# Fitting an antibody to the small side chains of a DUF3168 protein

A surface rich in glycine, alanine, valine and proline gives an antibody little to hold: short nonpolar side chains and stretches of exposed backbone. That was the problem at this site on the DUF3168 domain-containing protein from Galactobacter valiniphilus, where such residues shared helices and loops with a phenylalanine and a few polar and charged groups.

Target sequence: MADPSAIVMAVLQGVPGLTGGVYDGQVPDTIPTTGQGKFVKPYAVLWAGTGDDIPAERDLTRLSAADVLDWRPQVTVVGPSGAVCRDGARAVLAALRNLHVGGGWLIPDADHNRQLSPIPDNTVTPVRMFMPLRFRLVTTQ

Starting antibody Fv: VH: EVQLLESGPGLVKPSQTLSLTCTVSGGSISSYSYYWSWIRQHPGKGLEWIGYIYFDGDTKYNPSLKSRVAMSVDTSKNQFSLTLSSVTAADTAVYYCARTGIFTGALDIWGQGTLVTVSS VL: DIQMTQSPSSLSASVGDRVTIACRASQSIFVSLNWYQQKPGKAPKLLIYAADKLESGVPSRFSGSGSGTDFTLTISSVRPEDFATYFCQQVRKIPYTFGQGTKVDIK

In silico complex, binder last:
């Protein structure tokens, strides 16, 4: 079975407009910029664990042993402005919603994601805005 | 309402440089959310993506044309431009400019198109 | 380059018919596919983006489906204004390539 993270990375790499790159489990060493360093290039970071989780350590609220094999990746979208960051987030949601991977379907966490607003990181130049999107893999165990 | 309009000469001689300008009205070319694209349609054939430019001047070109194509943007005139050097009869086409959503790649607003004929 | 192949190249339909147009990519493009309508002498018009998202102002009789390599545009009940040529376009990888087009003719 293909590694779910690798499949998600391949899909993200095909999202138009992520010209600053797509990163797996790390932020870029140097902020990707354009316009002579004035603008952050949009990029995304996949924060993912393994395709299998240990039930007791991961989620004590689960209902049965049949639900214990769960994967909850996060994709953080980064952009030069709140508007671009929201548009990038919509593109990532569209690309990953219902993606068949790991013997299941990748579902956005709508309750979490609906409440998100772009978050500024003013500690670096140029300023970057980010949105951490959450997903859940729904599989048959 | 954003509108795009192509302008430039309709007849170009072989080996010369084709030059077109797209004027954006009803909105600003200086947008974080859009690329500004050129597409052409050959007579009786399909559509060919030429490339796009971002308002800061960053470009991407079709590799088949990269050696001959250049794009520029003039934000003060709300315009972006295409040049294609060393033209042949194979470059005869209707040339469109279009607005492209950076995250969808979708060409959501098109100019009316301008026919460019390469003939001696 | 990713090649996009449409089928059929042309079809005839009567008003009220259900029309389907297929588009196949030479490699997976996931959902990075757009559909356009073009009438003679006019620029193309965007119908569908991201494989299945309807562009604002486009009638709901148009729908898109598919992922990976196989995609479909459907017109649930063809109207007289729908007789046109339809193009798919992949936006997974530069150069962004189009299908060769499908002409939908009356009758």
């Amino acid at each position: 079975m293909a590694d779910p993270s690798a499949i998600v990375m391949a899909v993200l790499q095909g999202v138009p407009g992520l010209t600053g790159g797509v990163y797996d489990g790390q932020v870029p060493d140097t902020i990707p910029t354009t316009g002579q360093g004035k603008f952050v290039k949009p990029y995304a970071v996949l924060w993912a664990g393994t395709g299998d989780d240990i039930p007791a350590e991961r989620d004590l609220t689960r209902l049965s042993a049949a639900d214990v094999l769960d994967w909850r990746p996060q994709v953080t979208v980064v952009g030069p402005s709140g508007a671009v960051c929201r548009d990038g987030a919509r593109a990532v949601l569209a690309a990953l919603r219902n993606l068949h991977v790991g013997g299941g379907w990748l579902i956005p966490d709508a309750d979490h994601n609906r409440q998100l607003s772009p978050i500024p990181d003013n500690t670096v130049t140029p300023v970057r805005m980010f949105m951490p999107l959450r997903f859940r893999l729904v599989t048959t165990q | 309402e954003v509108q795009l309009l192509e302008s430039g000469p309709g007849l170009v001689k072989p080996s010369q440089t084709l030059s077109l300008t797209c004027t954006v009205s009803g909105g600003s070319i200086s947008s974080y959310s859009y690329y500004w694209s050129w597409i052409r349609q050959h007579p009786g054939k399909g559509l060919e993506w030429i490339g796009y430019i971002y308002f800061d001047g960053d470009t991407k070109y079709n590799p088949s044309l990269k050696s001959r194509v250049a794009m520029s943007v003039d934000t003060s005139k709300n315009q972006f431009s295409l040049t294609l050097s060393s033209v042949t009869a194979a470059d005869t086409a209707v040339y469109y400019c279009a607005r492209t959503g950076i995250f969808t790649g979708a060409l959501d607003i098109w100019g009316q198109g301008t026919l460019v004929t390469v003939s001696s | 380059d990713i090649q996009m192949t449409q089928s059929p190249s042309s079809l005839s339909a009567s008003v009220g018919d259900r029309v389907t147009i297929a588009c196949r990519a030479s490699q997976s493009i996931f959902v990075s596919l757009n559909w356009y309508q073009q009438k003679p002498g006019k620029a193309p018009k965007l119908l569908i983006y991201a494989a299945d998202k309807l562009e604002s102002g486009v009638p709901s009789r148009f729908s898109g489906s598919g992922s990976g390599t196989d995609f479909t545009l459907t017109i649930s009940s063809v109207r007289p204004e729908d007789f046109a040529t339809y193009f798919c376009q992949q936006v997974r990888k530069i150069p962004y390539t189009f299908g060769q087009g499908t002409k939908v003719d009356i009758k």

All structures and binding changes described here were computed, and none was measured in a lab. Numbering runs sequentially along each chain and follows no antibody scheme. Antibody residues carry the label VH or VL, and unlabelled residues belong to the target. Each mutant was built on the current lead, the best design up to that point, and compared with it.

## The rim around the Pro16 loop

VH Gly105Ser added a small side chain in CDR-H3, where the glycine only grazed the target's Pro16. Predicted affinity decreased. The serine stayed just as marginal, although VH Asp56 gained contact with Phe39. The contacts did not explain the loss.

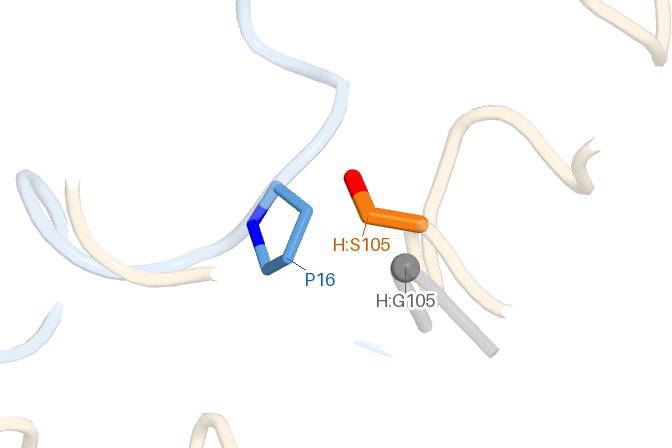
VH Gly105Ser beside target Pro16, with the old side chain in gray, the new one in orange and the target in blue. Throughout, dashed lines are the polar contacts of just the one model drawn; the text follows the consensus of the predictions, so the two can differ.

VL Val31Glu + VL Tyr96Glu introduced acids in place of a valine that skimmed Ala94 and Ala95 and a tyrosine that lightly touched Pro16. The mutant ranked far lower and could not be placed reliably on the target. Carboxylates are costly to strip of water, and these nonpolar neighbours probably offered little in return, though either replacement could have been responsible.

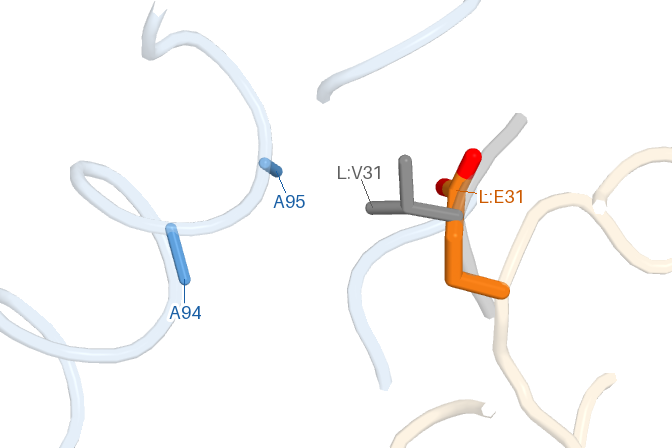
VL Val31Glu with target Ala94 and Ala95.

VH Tyr35Val shortened a CDR-H1 residue at the fringe of Gly17 and Thr19. Predicted affinity decreased, and the binding pose became uncertain. With so little direct contact, the ring may have served mainly to support the surrounding antibody loops.

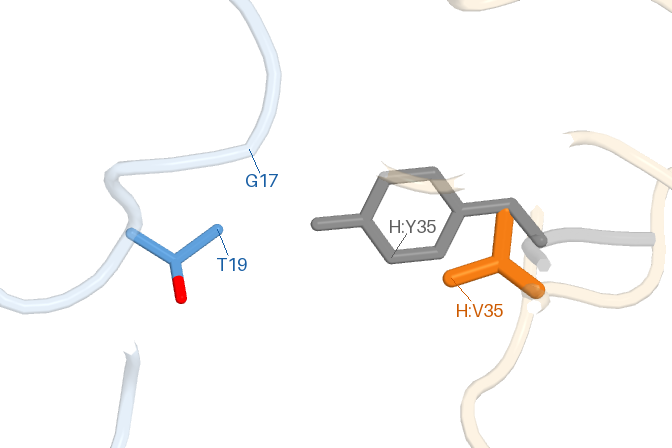
VH Tyr35Val near target Gly17 and Thr19.

VH Asp58Gln + VL Tyr96Gly altered two peripheral residues, the aspartate brushing Thr34 and Lys41 and the tyrosine brushing Pro16. This pair ranked far lower, with no dependable pose. Both mutants lacking VL Tyr96 had now fared badly, suggesting a structural role for it, but neither tested it alone.

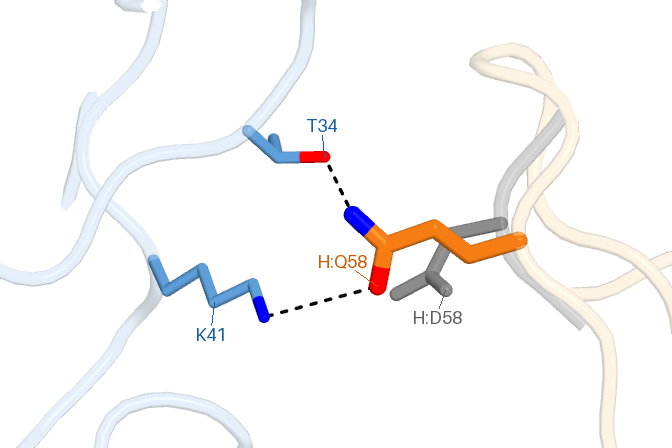
VH Asp58Gln with target Thr34 and Lys41.

## CDR-H3 between loop and helix

VH Phe103Asn put a short amide in place of a ring that lay against Gly17, Leu18 and Pro42 in the target's loops and Val84, Asp87, Gly88 and Ala91 on a helix. Predicted affinity decreased sharply, and no convincing complex emerged. Asparagine was probably too small and polar for this largely nonpolar hollow.

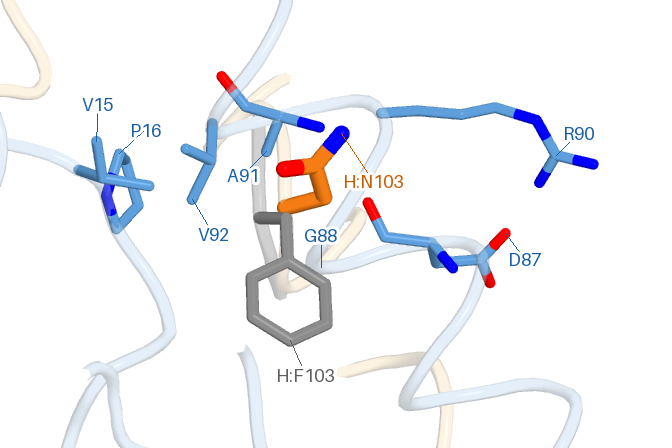
VH Phe103Asn laid onto the earlier design's pose, among target residues including Pro16, Asp87, Gly88 and Ala91.

VH Phe103Met exchanged the same ring, in the same hollow, for a flexible thioether chain. The mutant ranked higher and became the current lead. Methionine kept the contacts with Gly17, Leu18, Pro42, Asp87 and Gly88 but gave up Val84 and Ala91, and VH Tyr32 also lost Val84. Fit may have mattered more than reach, since an unbranched hydrophobic chain can bend to a surface in ways a rigid ring cannot.

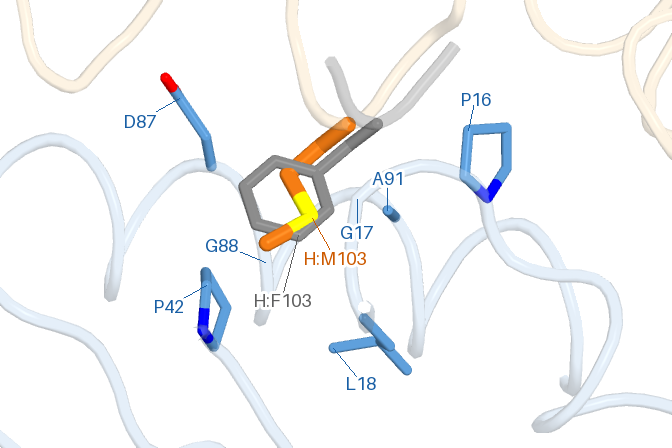
VH Phe103Met among target residues including Gly17, Leu18, Pro42, Asp87 and Gly88.

VH Tyr32Val + VH Met103Gln removed a ring resting on Phe39, Pro80 and Ser81 and replaced the methionine in the hollow with an amide of similar length. The result ranked far lower and had no trustworthy pose. Burying a polar group was a plausible cause, as with asparagine, although the valine may have contributed.

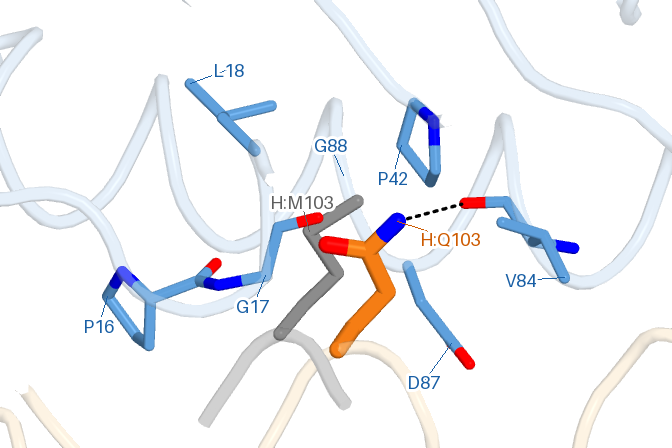
VH Met103Gln with target Gly17, Leu18, Pro42, Val84, Asp87 and their neighbours.

## The hollow and its flanks

VL Phe30Ser + VL Val31Met changed CDR-L1, where the phenylalanine lay on Ala10 and Val11 and the valine on Ala95. A large decrease in predicted affinity followed. Neither new residue held a consistent contact, and the hydrogen bonds from VH Asp56 to the Gly35 backbone and between the VH Ile102 and Gly17 backbones disappeared. Losing the nonpolar foothold on this flank may have unsettled the wider interface.

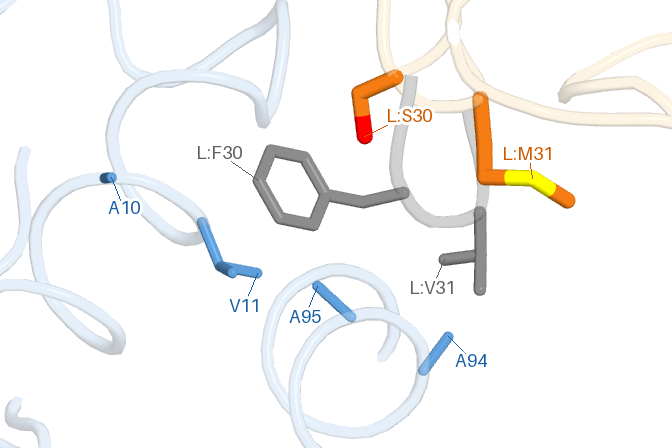
VL Phe30Ser + VL Val31Met with target Ala10, Val11, Ala94 and Ala95.

VH Ser33Arg + VH Tyr54Ala enlarged a serine at the edge of Ala83, Val84 and Asp87 and trimmed a tyrosine that leaned on Thr34. The mutant ranked lower. Arginine reached Ala83 and formed a salt bridge with Asp87, but also came close to the positive Arg90. The alanine made no lasting contact, while VH Tyr32 lost Ser81 and VH Phe55 lost Phe39. Repulsion and lost packing could together have outweighed the salt bridge.

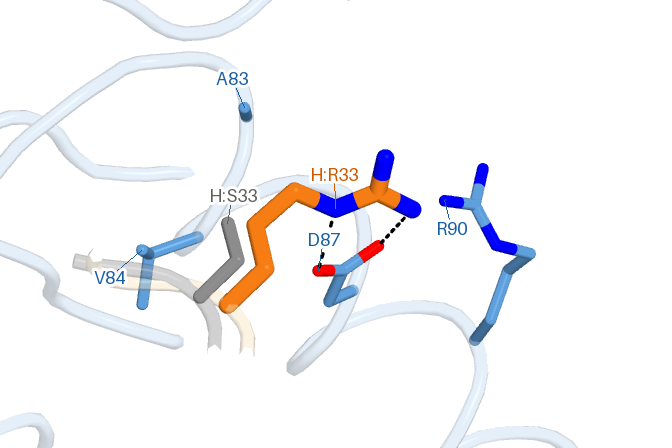
VH Ser33Arg with target Ala83, Val84, Asp87 and Arg90.

VH Met103Trp brought the largest aromatic side chain to the spot where methionine met Gly17, Leu18, Pro42, Asp87 and Gly88. Predicted affinity decreased steeply, leaving no well-defined pose. Hydrophobicity alone was apparently insufficient, and the indole was probably too bulky.

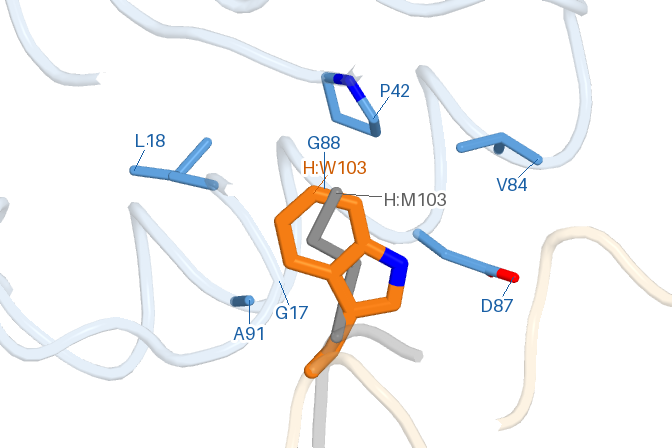
VH Met103Trp among target residues including Gly17, Leu18, Pro42, Gly88 and Ala91.

VH Phe55Leu + VL Val31Phe removed a ring that touched Phe39 and added one where valine touched Ala95. Predicted affinity increased, and both replacements were carried forward. Leucine retained Phe39, while the new phenylalanine spanned Gly14, Val15 and Ala95.

Elsewhere, VH Tyr54 gained Phe39, and VH Asp58 settled against Thr34 and took over the hydrogen bond to the Gly35 backbone from VH Asp56. The VH Ile102 backbone bond to Gly17 was lost. A broad ring covering small residues offered a likely explanation for the gain, but its effect could not be separated from the changes in CDR-H2.

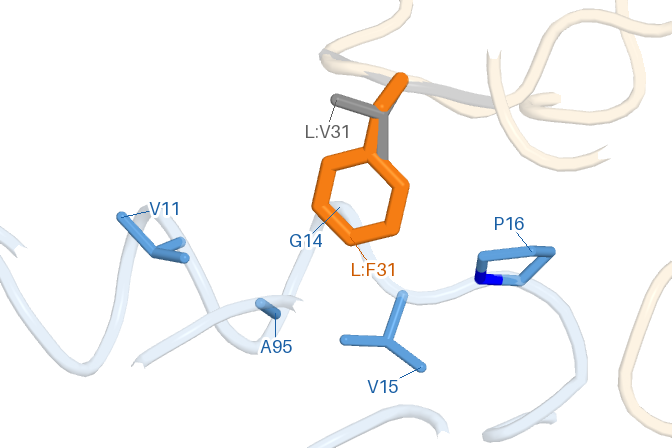
VL Val31Phe, with the old binder laid onto the new pose, near target Val11, Gly14, Val15, Pro16 and Ala95.

## The Phe39 patch and the Gly14 edge

VH Tyr32Gly deleted the side chain that covered Phe39, Pro80 and Ser81. Predicted affinity was essentially unchanged, so the current lead stayed. Glycine only skirted Val84, while VH Met103 picked up Ala91 and VH Ile102 lost Pro42. Despite its contacts, the tyrosine seemed to bring little net benefit.

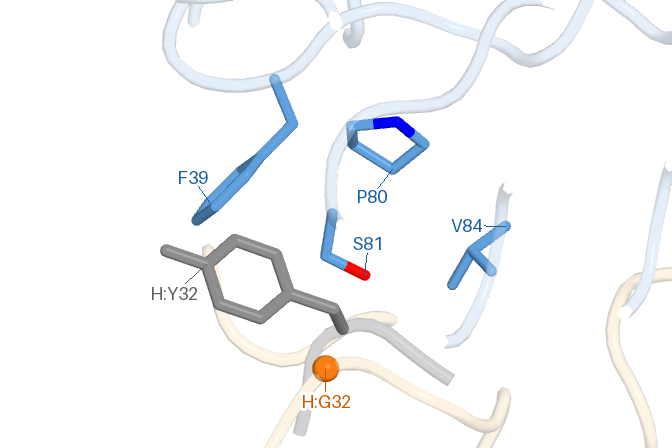
VH Tyr32Gly with target Phe39, Pro80, Ser81 and Val84.

VL Phe30Tyr + VL Ser32Ile added a hydroxyl to the ring lying on Ala10 and Gly14 and replaced a serine hydrogen-bonded to the Gly14 backbone. This mutant ranked far lower. Tyrosine kept Ala10, and isoleucine pressed against Gly14 and Pro16. Across the interface, VH Tyr54 lost Phe39 and VH Asp58 lost its hold on Thr34 and Gly35. The branched isoleucine may have needed enough room to shift the whole antibody, though the pair left that unproven.

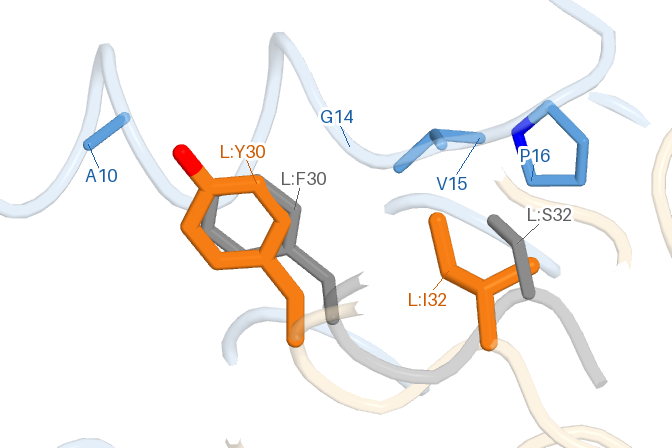
VL Phe30Tyr + VL Ser32Ile with target Ala10, Gly14, Val15 and Pro16.

VH Tyr32Glu + VL Ser32Ala swapped the ring on Phe39, Pro80 and Ser81 for an acid and removed the hydroxyl from the serine bonded to Gly14. The pair ranked higher and became the current lead. Glutamate lay against Phe39 and Ser81 without forming a salt bridge, and alanine rested on Pro16. The serine's hydrogen bond was evidently dispensable. A methyl group may have suited the proline ring, but either replacement could have supplied the gain.

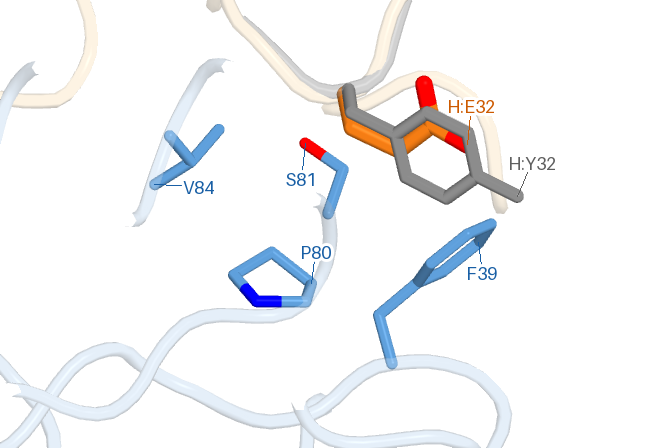
VH Tyr32Glu with target Phe39, Pro80, Ser81 and Val84.

VH Glu32Phe + VL Ala32Thr revisited both positions, then in contact with Phe39 and Ser81 and with Pro16, respectively. Predicted affinity decreased greatly. Phenylalanine covered Phe39, Pro80 and Ser81 much as tyrosine had, while threonine only grazed Gly14. VH Tyr54 came away from Thr34 and Phe39, and VH Asp56 traded Lys38 for contacts at Thr34 and Gly35. Threonine branches near the backbone as isoleucine does, so crowding at VL position 32 was a reasonable suspicion, although neither was tested alone.

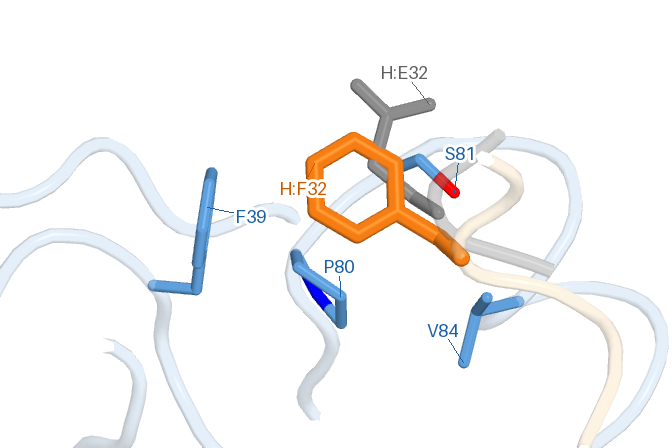
VH Glu32Phe with target Phe39, Pro80, Ser81 and Val84.

VL Phe30Tyr, this time by itself, modified a ring that now sat on Gly14. The mutant ranked about level with the current lead and was not kept. Tyrosine made the same contact. Its tolerance here pointed to VL Ser32Ile as the likelier cause of the earlier drop, though the backgrounds differed.

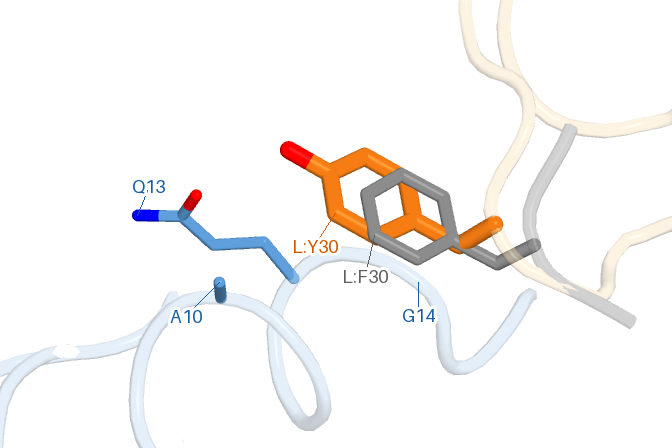
VL Phe30Tyr with target Ala10, Gln13 and Gly14.

## The whole interface

The best design combined VH Tyr32Glu + VH Phe55Leu + VH Phe103Met + VL Val31Phe + VL Ser32Ala. It ranked far higher than the starting antibody, and its interface was predicted with confidence.

Final sequence: VH: EVQLLESGPGLVKPSQTLSLTCTVSGGSISSESYYWSWIRQHPGKGLEWIGYIYLDGDTKYNPSLKSRVAMSVDTSKNQFSLTLSSVTAADTAVYYCARTGIMTGALDIWGQGTLVTVSS VL: DIQMTQSPSSLSASVGDRVTIACRASQSIFFALNWYQQKPGKAPKLLIYAADKLESGVPSRFSGSGSGTDFTLTISSVRPEDFATYFCQQVRKIPYTFGQGTKVDIK

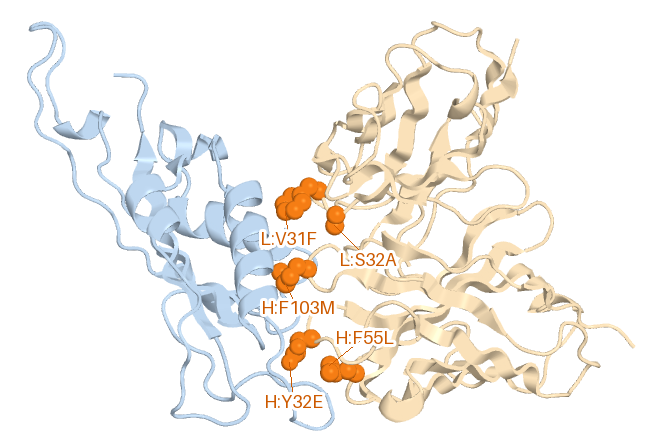
The final complex, with the target in pale blue, the antibody in pale orange and the side chains that differ from the start as orange spheres.

The predictions favored a medium-sized, flexible hydrophobic residue at VH 103, in the hollow formed by Gly17, Leu18, Pro42 and the helix around Gly88, with VH Ile102 alongside. Methionine there was the only replacement to increase predicted affinity on its own. On one flank, the favored design had aromatic rings at VL 30 and 31 over Gly14, Val15 and Ala95, with a small VL Ala32 joining VL Val91 against Pro16. On the other, VH Tyr54 and VH Leu55 gave Phe39 nonpolar partners, while VH Asp56 and VH Asp58 hydrogen-bonded to Thr34 and the Gly35 backbone. VH 32 needed no ring.

The predictions argued against polar or oversized residues at VH 103 and for keeping VH Tyr35 and VH Gly105, however slight their contacts. Less certainly, because the evidence came from paired replacements, they disfavored acids at VL 31 and 96, branched side chains at VL 32, a positive charge near the target's Arg90, and removing the rings at VH 54, VL 30 or VL 96.